The target is prophage minor tail protein Z (GPZ) from Desulfoluna spongiiphila.

Target sequence: MAGLQTAMSGIKNGTERVLTQAINATVKTMKTQTRMRIGNELNLTAARISKDLTTKKASFGHLSGAVIARGRPVGLVSFGAKKYGGGRGKGIAVKVKRSGSRAKLKHAFILDGMRGNTPGSRGNRQVFFRQMKGGKRVARYQVRTLHGPRIEDIFASDKVRKPLETQAAHLLARNIDKGIADTLRRFG

Starting minibinder sequence: MDKEVALYMVALPDGRNVLAFLYMSKKELEEFKKKYPKVKFIFKKNSKDISKKLKEFYKKLKKKK

The predicted pose of the binder on its target:
Amino acid sequence: MAGLQTAMSGIKNGTERVLTQAINATVKTMKTQTRMRIGNELNLTAARISKDLTTKKASFGHLSGAVIARGRPVGLVSFGAKKYGGGRGKGIAVKVKRSGSRAKLKHAFILDGMRGNTPGSRGNRQVFFRQMKGGKRVARYQVRTLHGPRIEDIFASDKVRKPLETQAAHLLARNIDKGIADTLRRFG
Amino acid sequence: MDKEVALYMVALPDGRNVLAFLYMSKKELEEFKKKYPKVKFIFKKNSKDISKKLKEFYKKLKKKK
Repeated sequence: MAGLQTAMSGIKNGTERVLTQAINATVKTMKTQTRMRIGNELNLTAARISKDLTTKKASFGHLSGAVIARGRPVGLVSFGAKKYGGGRGKGIAVKVKRSGSRAKLKHAFILDGMRGNTPGSRGNRQVFFRQMKGGKRVARYQVRTLHGPRIEDIFASDKVRKPLETQAAHLLARNIDKGIADTLRRFG
Repeated sequence: MDKEVALYMVALPDGRNVLAFLYMSKKELEEFKKKYPKVKFIFKKNSKDISKKLKEFYKKLKKKK
């Protein structure tokens, strides 16, 4: 009886199994596609983009799945920031968009993160900018970390979002067809 | 089965953007929107063909036992 009930439950749950598997296959592919399309727009490594992308998988009883873009603004250091002009005082060159030109930031510099003005302080490597007043450098404590766009903002942009939405719908339909055909072959 | 598969793009109040596949009835979706009124639904694509295919598939499984 338990074995028969399990078999009959499996047949009744075949639709949920197909949908779960199809959603999860689609979400897996769509994470990769999202990373690729964001990377085509921004000069960031795939690893950096992946840190701000997560997925939610479907399961029996919770038939939903998602690709989620979240993150803080991305520090300019991640956009290929380099010193230019040699020596101190020249500034930082950075490339935010892959299609754009390098931007030169005259009063920016790269240091390990500052947790205060304590010498030897350690933190994440960042691009900093010294605040200017009247074109002259102001108090030495007035530095700012510089950031580029957020991953989630690029994800929601029309150029990235619209192709992904179309591809996701197409992939889900194909994965459903595949799951139905595979299941019917086994039972029929 | 009043549930259907739909593709959504939603913006959450904490700044997350989500591309989601949801399998919900119309009633369940309206209850979700009432419970979370700050969630912004940017896009919905109804997958009527997928929902129909799943219904036909279910019927075929019932006939085969």

Every structure and outcome here is a computational prediction, not the result of an assay.

The first mutant, L19P with F57Y in the binder, produces far looser predicted binding than the starting design. Originally, binder L19 makes a backbone hydrogen bond from the second strand to target V67, while F57, on the second helix, lies against target G14, T15, V18, I180, T183 and L184. The mutant cannot be placed reliably on the target. Proline lacks the amide hydrogen used in strand pairing, and tyrosine brings a hydroxyl to a largely nonpolar patch, so either could be responsible. The starting design remains the current lead.

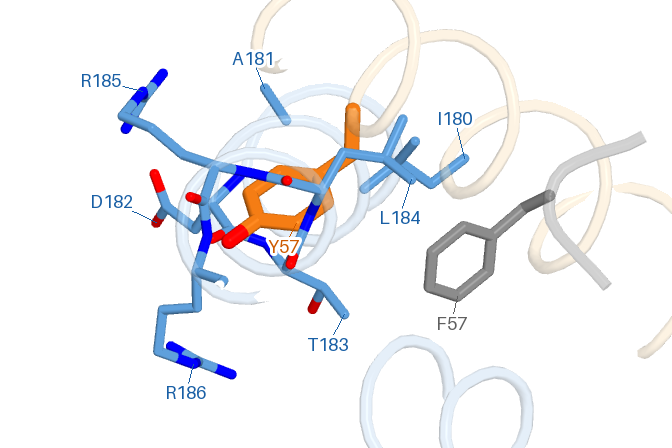
F57Y near target I180, T183 and L184, with the old side chain in gray, the new one in orange and target residues in blue. In every panel, a dashed line is a polar contact in that particular model; the text counts only contacts that most of the models share.

The predicted effect of binder L19V alone is detrimental. The model no longer settles on a bound arrangement, so the backbone bond to target V67 cannot be followed. Valine usually suits a strand, which suggests that this position also depends on side-chain reach or shape. Leucine stays.

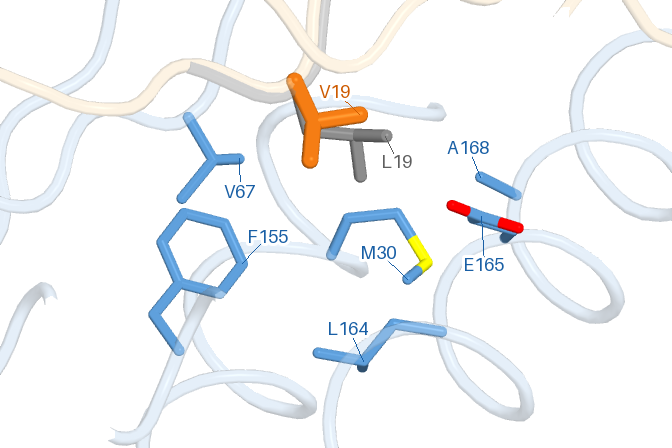
L19V among target M30, V67, F155 and L164.

For binder M9R, the call is much improved predicted binding relative to the current lead. Methionine, on the first strand, rests against target F155 and R161. Arginine keeps both contacts and adds a hydrogen bond to the backbone of target F155 and a salt bridge with target E165. Its long stem apparently preserves the packing while its charged tip finds polar partners, outweighing a few contacts lost elsewhere. M9R is carried forward.

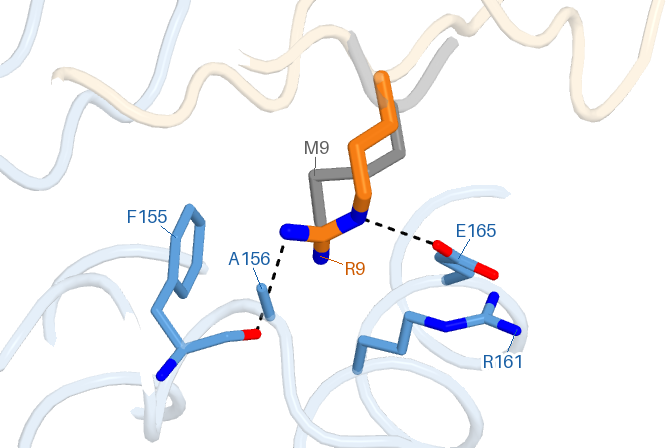
M9R beside target F155, A156, R161 and E165.

R9L with L54I on the binder sends predicted binding sharply down against the current lead. No dependable complex emerges. Leucine cannot make arginine's polar bonds to target F155 and E165, whereas binder L54, on the second helix, only grazes target T15 and I180 in the lead. Losing arginine is thus the likelier cause, though the two mutations are not separated.

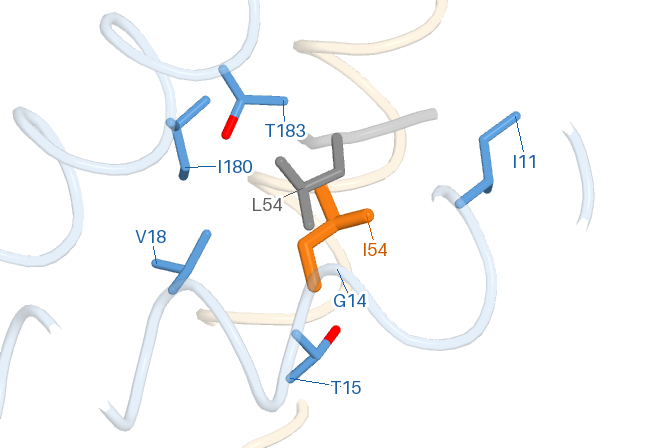
L54I near target I11, T15, V18 and I180.

Should the binder carry L22Q and L54M, its affinity is expected to hold about steady. On the second strand, glutamine settles against target S64, which leucine only brushes. On the helix, methionine reaches target I11, G14 and I180. The added contacts bring no clear benefit, and neither mutation is kept.

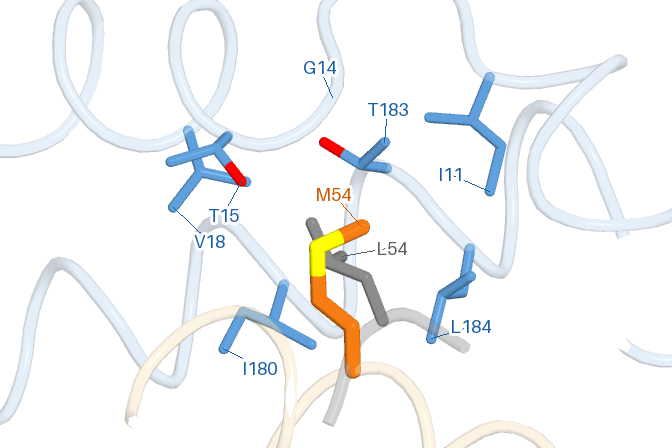
L54M among target I11, G14, T15 and I180.

R9V with Y23F in the binder produces far looser predicted binding than the current lead. Valine still touches target E165 but gives up the salt bridge and the contacts with target F155 and R161. On the second strand, binder Y23 lies against target L19 and L63 and pairs with the L63 backbone; phenylalanine here only skims target L63 and S64. The lost arginine bonds are a plausible cause, but this pair alone cannot establish that.

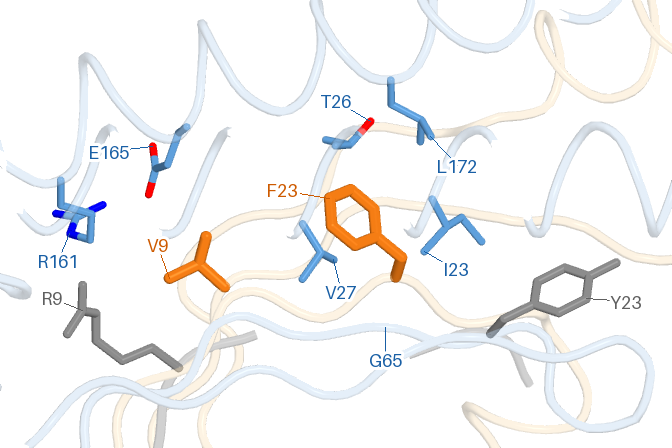
Y23F and R9V with target I23, G65, R161 and E165.

The predicted effect of binder A20G with Y23F is roughly neutral. Position 20 stays in marginal contact with target G65 and A66, and this time phenylalanine retains tyrosine's packing and its backbone bond to target L63. The hydroxyl therefore looks dispensable, pointing to R9V as the main problem in the previous mutant. The lead is unchanged.

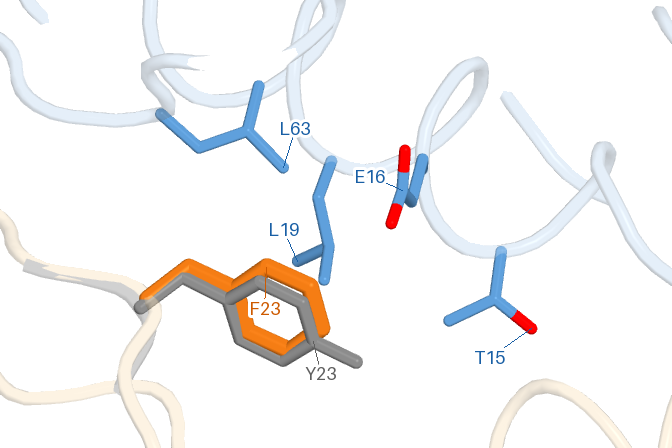
Y23F beside target T15, E16, L19 and L63.

For binder K40R, the call is essentially unchanged predicted binding. This loop lysine has no consistent partner on the target. Arginine forms a salt bridge with target E165 but also approaches the positive charge of target R161, so attraction and repulsion may cancel. This mutant is not adopted.

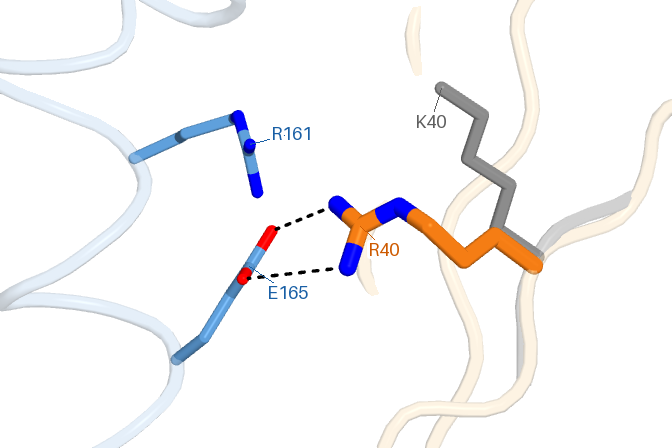
K40R near target R161 and E165.

R9K with L19Q on the binder takes predicted binding far below that of the current lead. There is no trustworthy bound structure to inspect. Lysine keeps the charge but lacks the broad, forked tip with which arginine engages both target F155 and E165. Glutamine puts a polar group where the binder strand pairs with target V67, in mostly hydrophobic surroundings. Either or both could be costly.

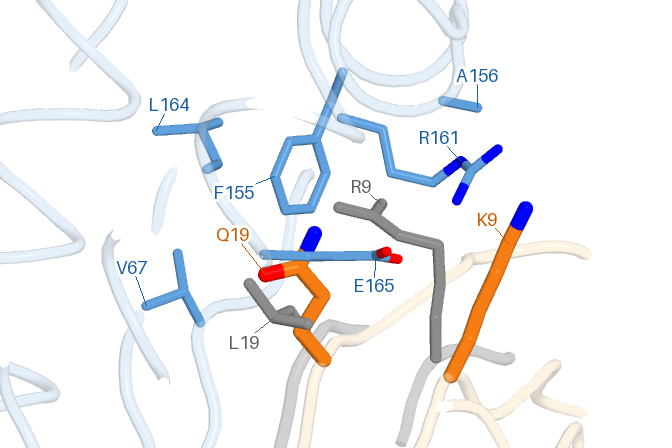
L19Q and R9K with target V67, F155, R161 and E165.

Should the binder carry K55F, its modelled affinity stays about level. Neither lysine nor phenylalanine at this position on the second helix makes lasting contact with the target, so the extra hydrophobic surface presumably has nothing to bind. Lysine is retained.

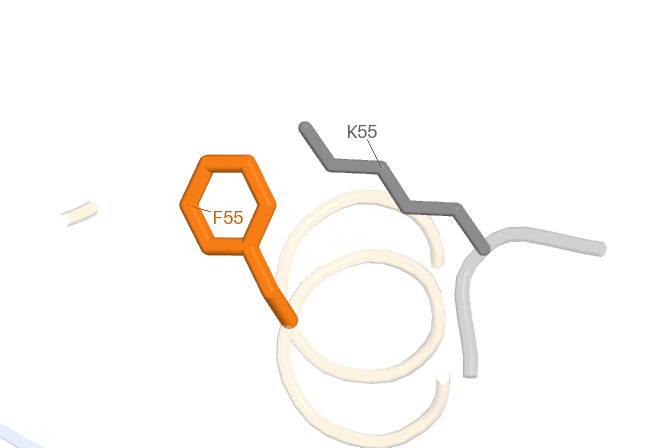
K55F, with no target residue close enough to be drawn.

F21V with K40R in the binder produces tighter predicted binding than the current lead. Binder F21, on the second strand, touches target I23, T26, V27, A168 and L172. Valine keeps only I23 and L172, along with the backbone bond to target G65, while binder V5 gains contact with target I176. R40 finds no stable partner here and is neutral alone, so F21V probably drives the gain, perhaps because a compact, strand-favoring residue fits more easily. Both mutations are carried forward.

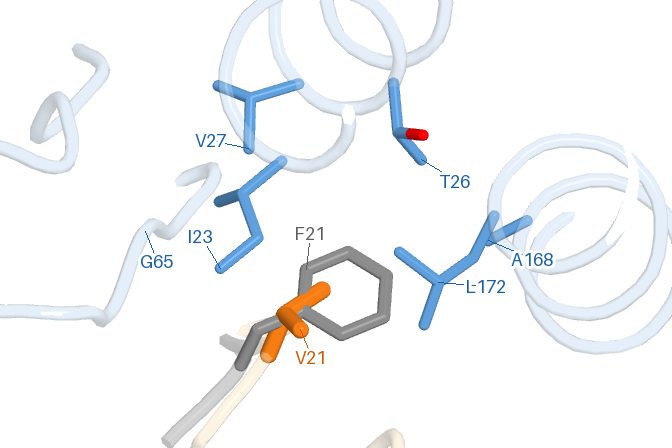
F21V among target I23, T26, V27, A168 and L172.

The predicted effect of binder L19V with A20Y is strongly detrimental. In the lead, L19 pairs with target V67 and A20 sits at the edge of target G65 and A66; the mutant has no well-defined placement. L19V is already unfavorable alone. A bulky tyrosine may also crowd the paired strands, but its share is unknown.

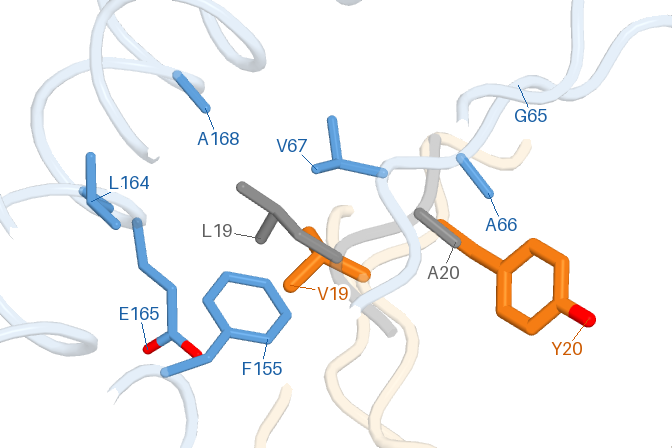
L19V and A20Y with target G65, A66, V67 and F155.

For binder N17L with A20K, the call is greatly weakened predicted binding. N17 normally pairs with the backbone of target A69 and touches target F155 and A156. Leucine pairs with target V67 instead and lies against target M30, F155 and E165, while K20 meets target S64. The binder shifts, with its G15 taking over the bond to A69 and its L7 leaving target E165 and A168. The strand seems to slip out of register, possibly as leucine seeks hydrophobic cover.

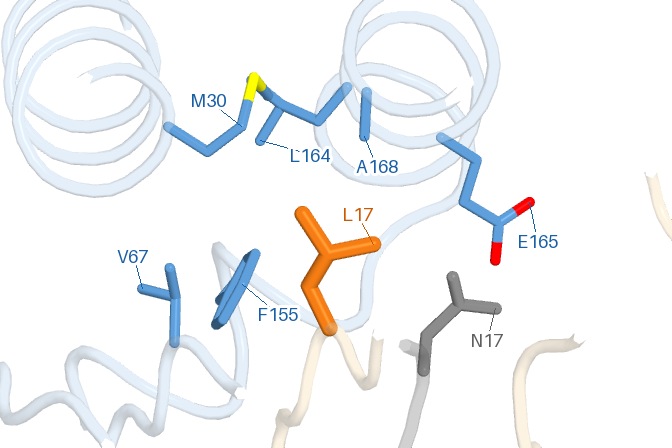
N17L among target M30, V67, F155 and E165.

R16K on the binder brings predicted binding steeply down from the current lead. Both side chains rest on target I68 from the second strand. Elsewhere, binder V5 loses target L19 and I176, and binder N17 gains target E152. These modest changes do not readily explain so large a drop. Arginine stays.

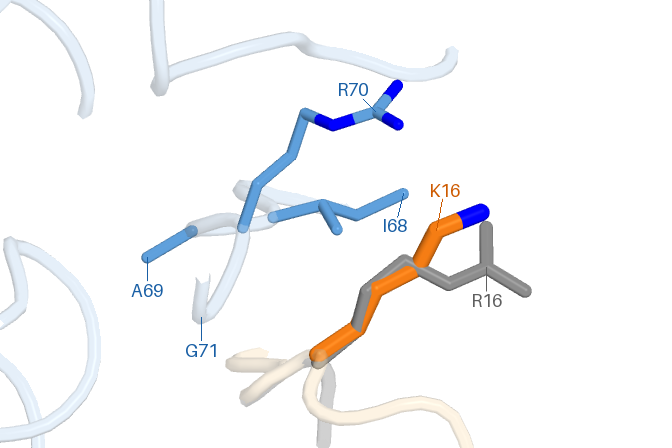
R16K beside target I68, A69 and R70.

Should the binder carry F43N and K65Q, its affinity is predicted to rise. Loop residue 43 moves from target E165 to target A169, and the terminal glutamine lies against target I11, which lysine hardly reaches. Binder R9 regains its hydrogen bond to the target F155 backbone, binder A20 meets target A66, and the binder V21 backbone bonds to target S64, although binder V5 and L7 lose some packing. Removing a bulky ring beside E165 may let the strands seat better, but neither mutation is tested alone. Both join the lead.

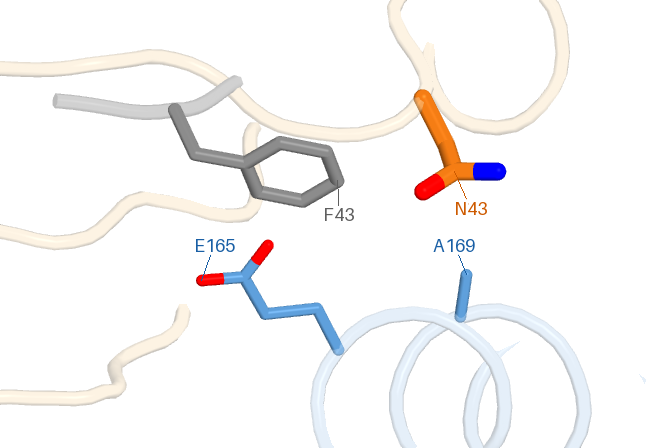
F43N near target E165 and A169.

F57L with K60E in the binder produces predicted binding about equivalent to the current lead. Leucine holds on to target V18, I180 and L184 but gives up target G14, T15 and T183, the last of which binder L61 picks up. Glutamate makes less contact with target L184 than lysine does. A smaller hydrophobic residue appears adequate at 57, though neither mutation is kept.

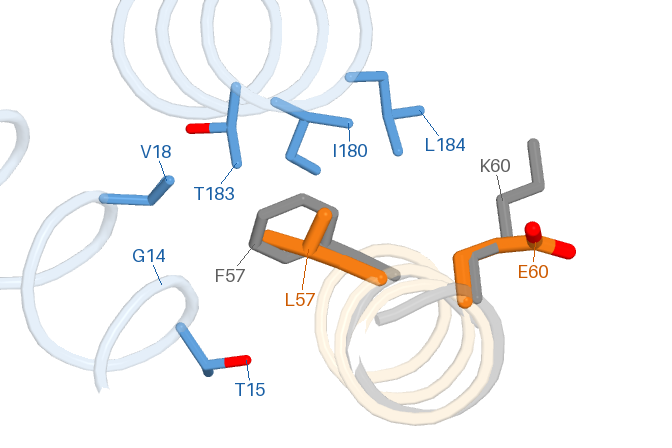
F57L and K60E with target V18, I180, T183 and L184.

The predicted effect of binder R16G with L19M is close to neutral. Glycine loses the contacts with target I68 and R70 but makes a backbone hydrogen bond to target E152. Methionine preserves the pairing with target V67 and trades target F155 for M30, E165 and A168. Like leucine, it is hydrophobic and unbranched next to the backbone, which may be why it is tolerated. The two mutations could also offset each other, and the lead stands.

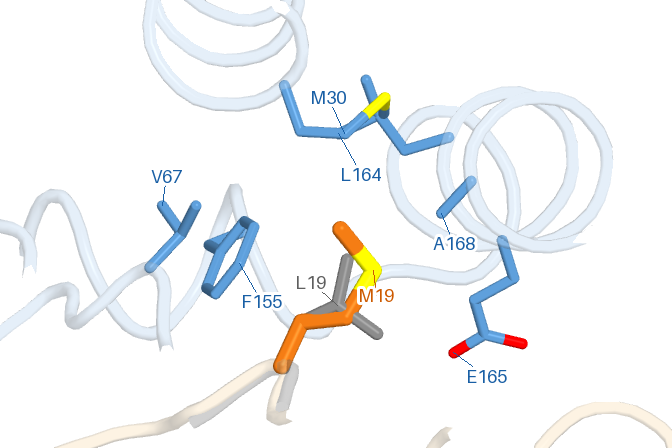
L19M among target M30, V67, E165 and A168.

For binder K53T with K60N, the call is much weaker predicted binding than the current lead. Both sit on the second helix. Threonine still touches target D177 but cannot form lysine's salt bridge, and asparagine loses target L184. Binder contacts with target S64 and A66 and a hydrogen bond to target A169 also disappear. Since K60E is tolerated alongside F57L, the missing salt bridge is the likelier cause, though K53T is not isolated.

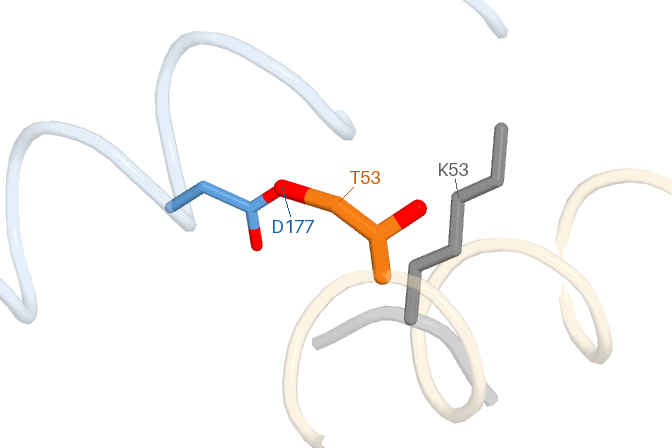
K53T beside target D177.

The best design overall carries M9R, F21V, K40R, F43N and K65Q. It is predicted to bind far better than the starting design, and its interface is modelled with confidence.

Final sequence: MDKEVALYRVALPDGRNVLAVLYMSKKELEEFKKKYPKVRFINKKNSKDISKKLKEFYKKLKKKQ

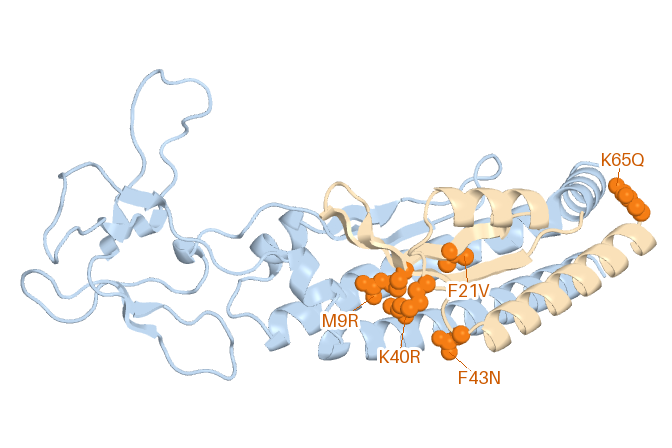
The whole final complex, with the target in pale blue, the binder in pale orange and the side chains that differ from the start as orange spheres.

Against GPZ, the predictions favor a binder that pairs one strand with the target's strand and lays a helix against its helices. Binder positions 17, 19 and 21 supply the backbone bonds to target A69, V67 and G65. Position 19 does best with leucine, or possibly methionine, and position 21 appears to prefer compact valine to phenylalanine against target I23 and L172. Keeping N17 and a small residue at 20 is the safer course, while either tyrosine or phenylalanine serves at 23.

The clearest single gain is arginine at binder position 9, which combines packing with polar bonds to target F155 and E165. In the nearby loop, small, polar N43 is favored together with Q65 at the chain end. Along the helix, the best design keeps hydrophobic I50, L54 and F57 against the target surface that includes V18, L19, L172, I176 and I180, with binder K53 facing target D177.

The predictions argue against valine at binder position 19 and lysine at 16, each unfavorable alone. On the less direct evidence of paired mutations, they also discourage proline or glutamine at 19, leucine at 17, large residues at 20, and replacing R9 or K53. Extra contacts do not by themselves improve predicted binding, nor does a hydrophobic residue at 55, out of the target's reach.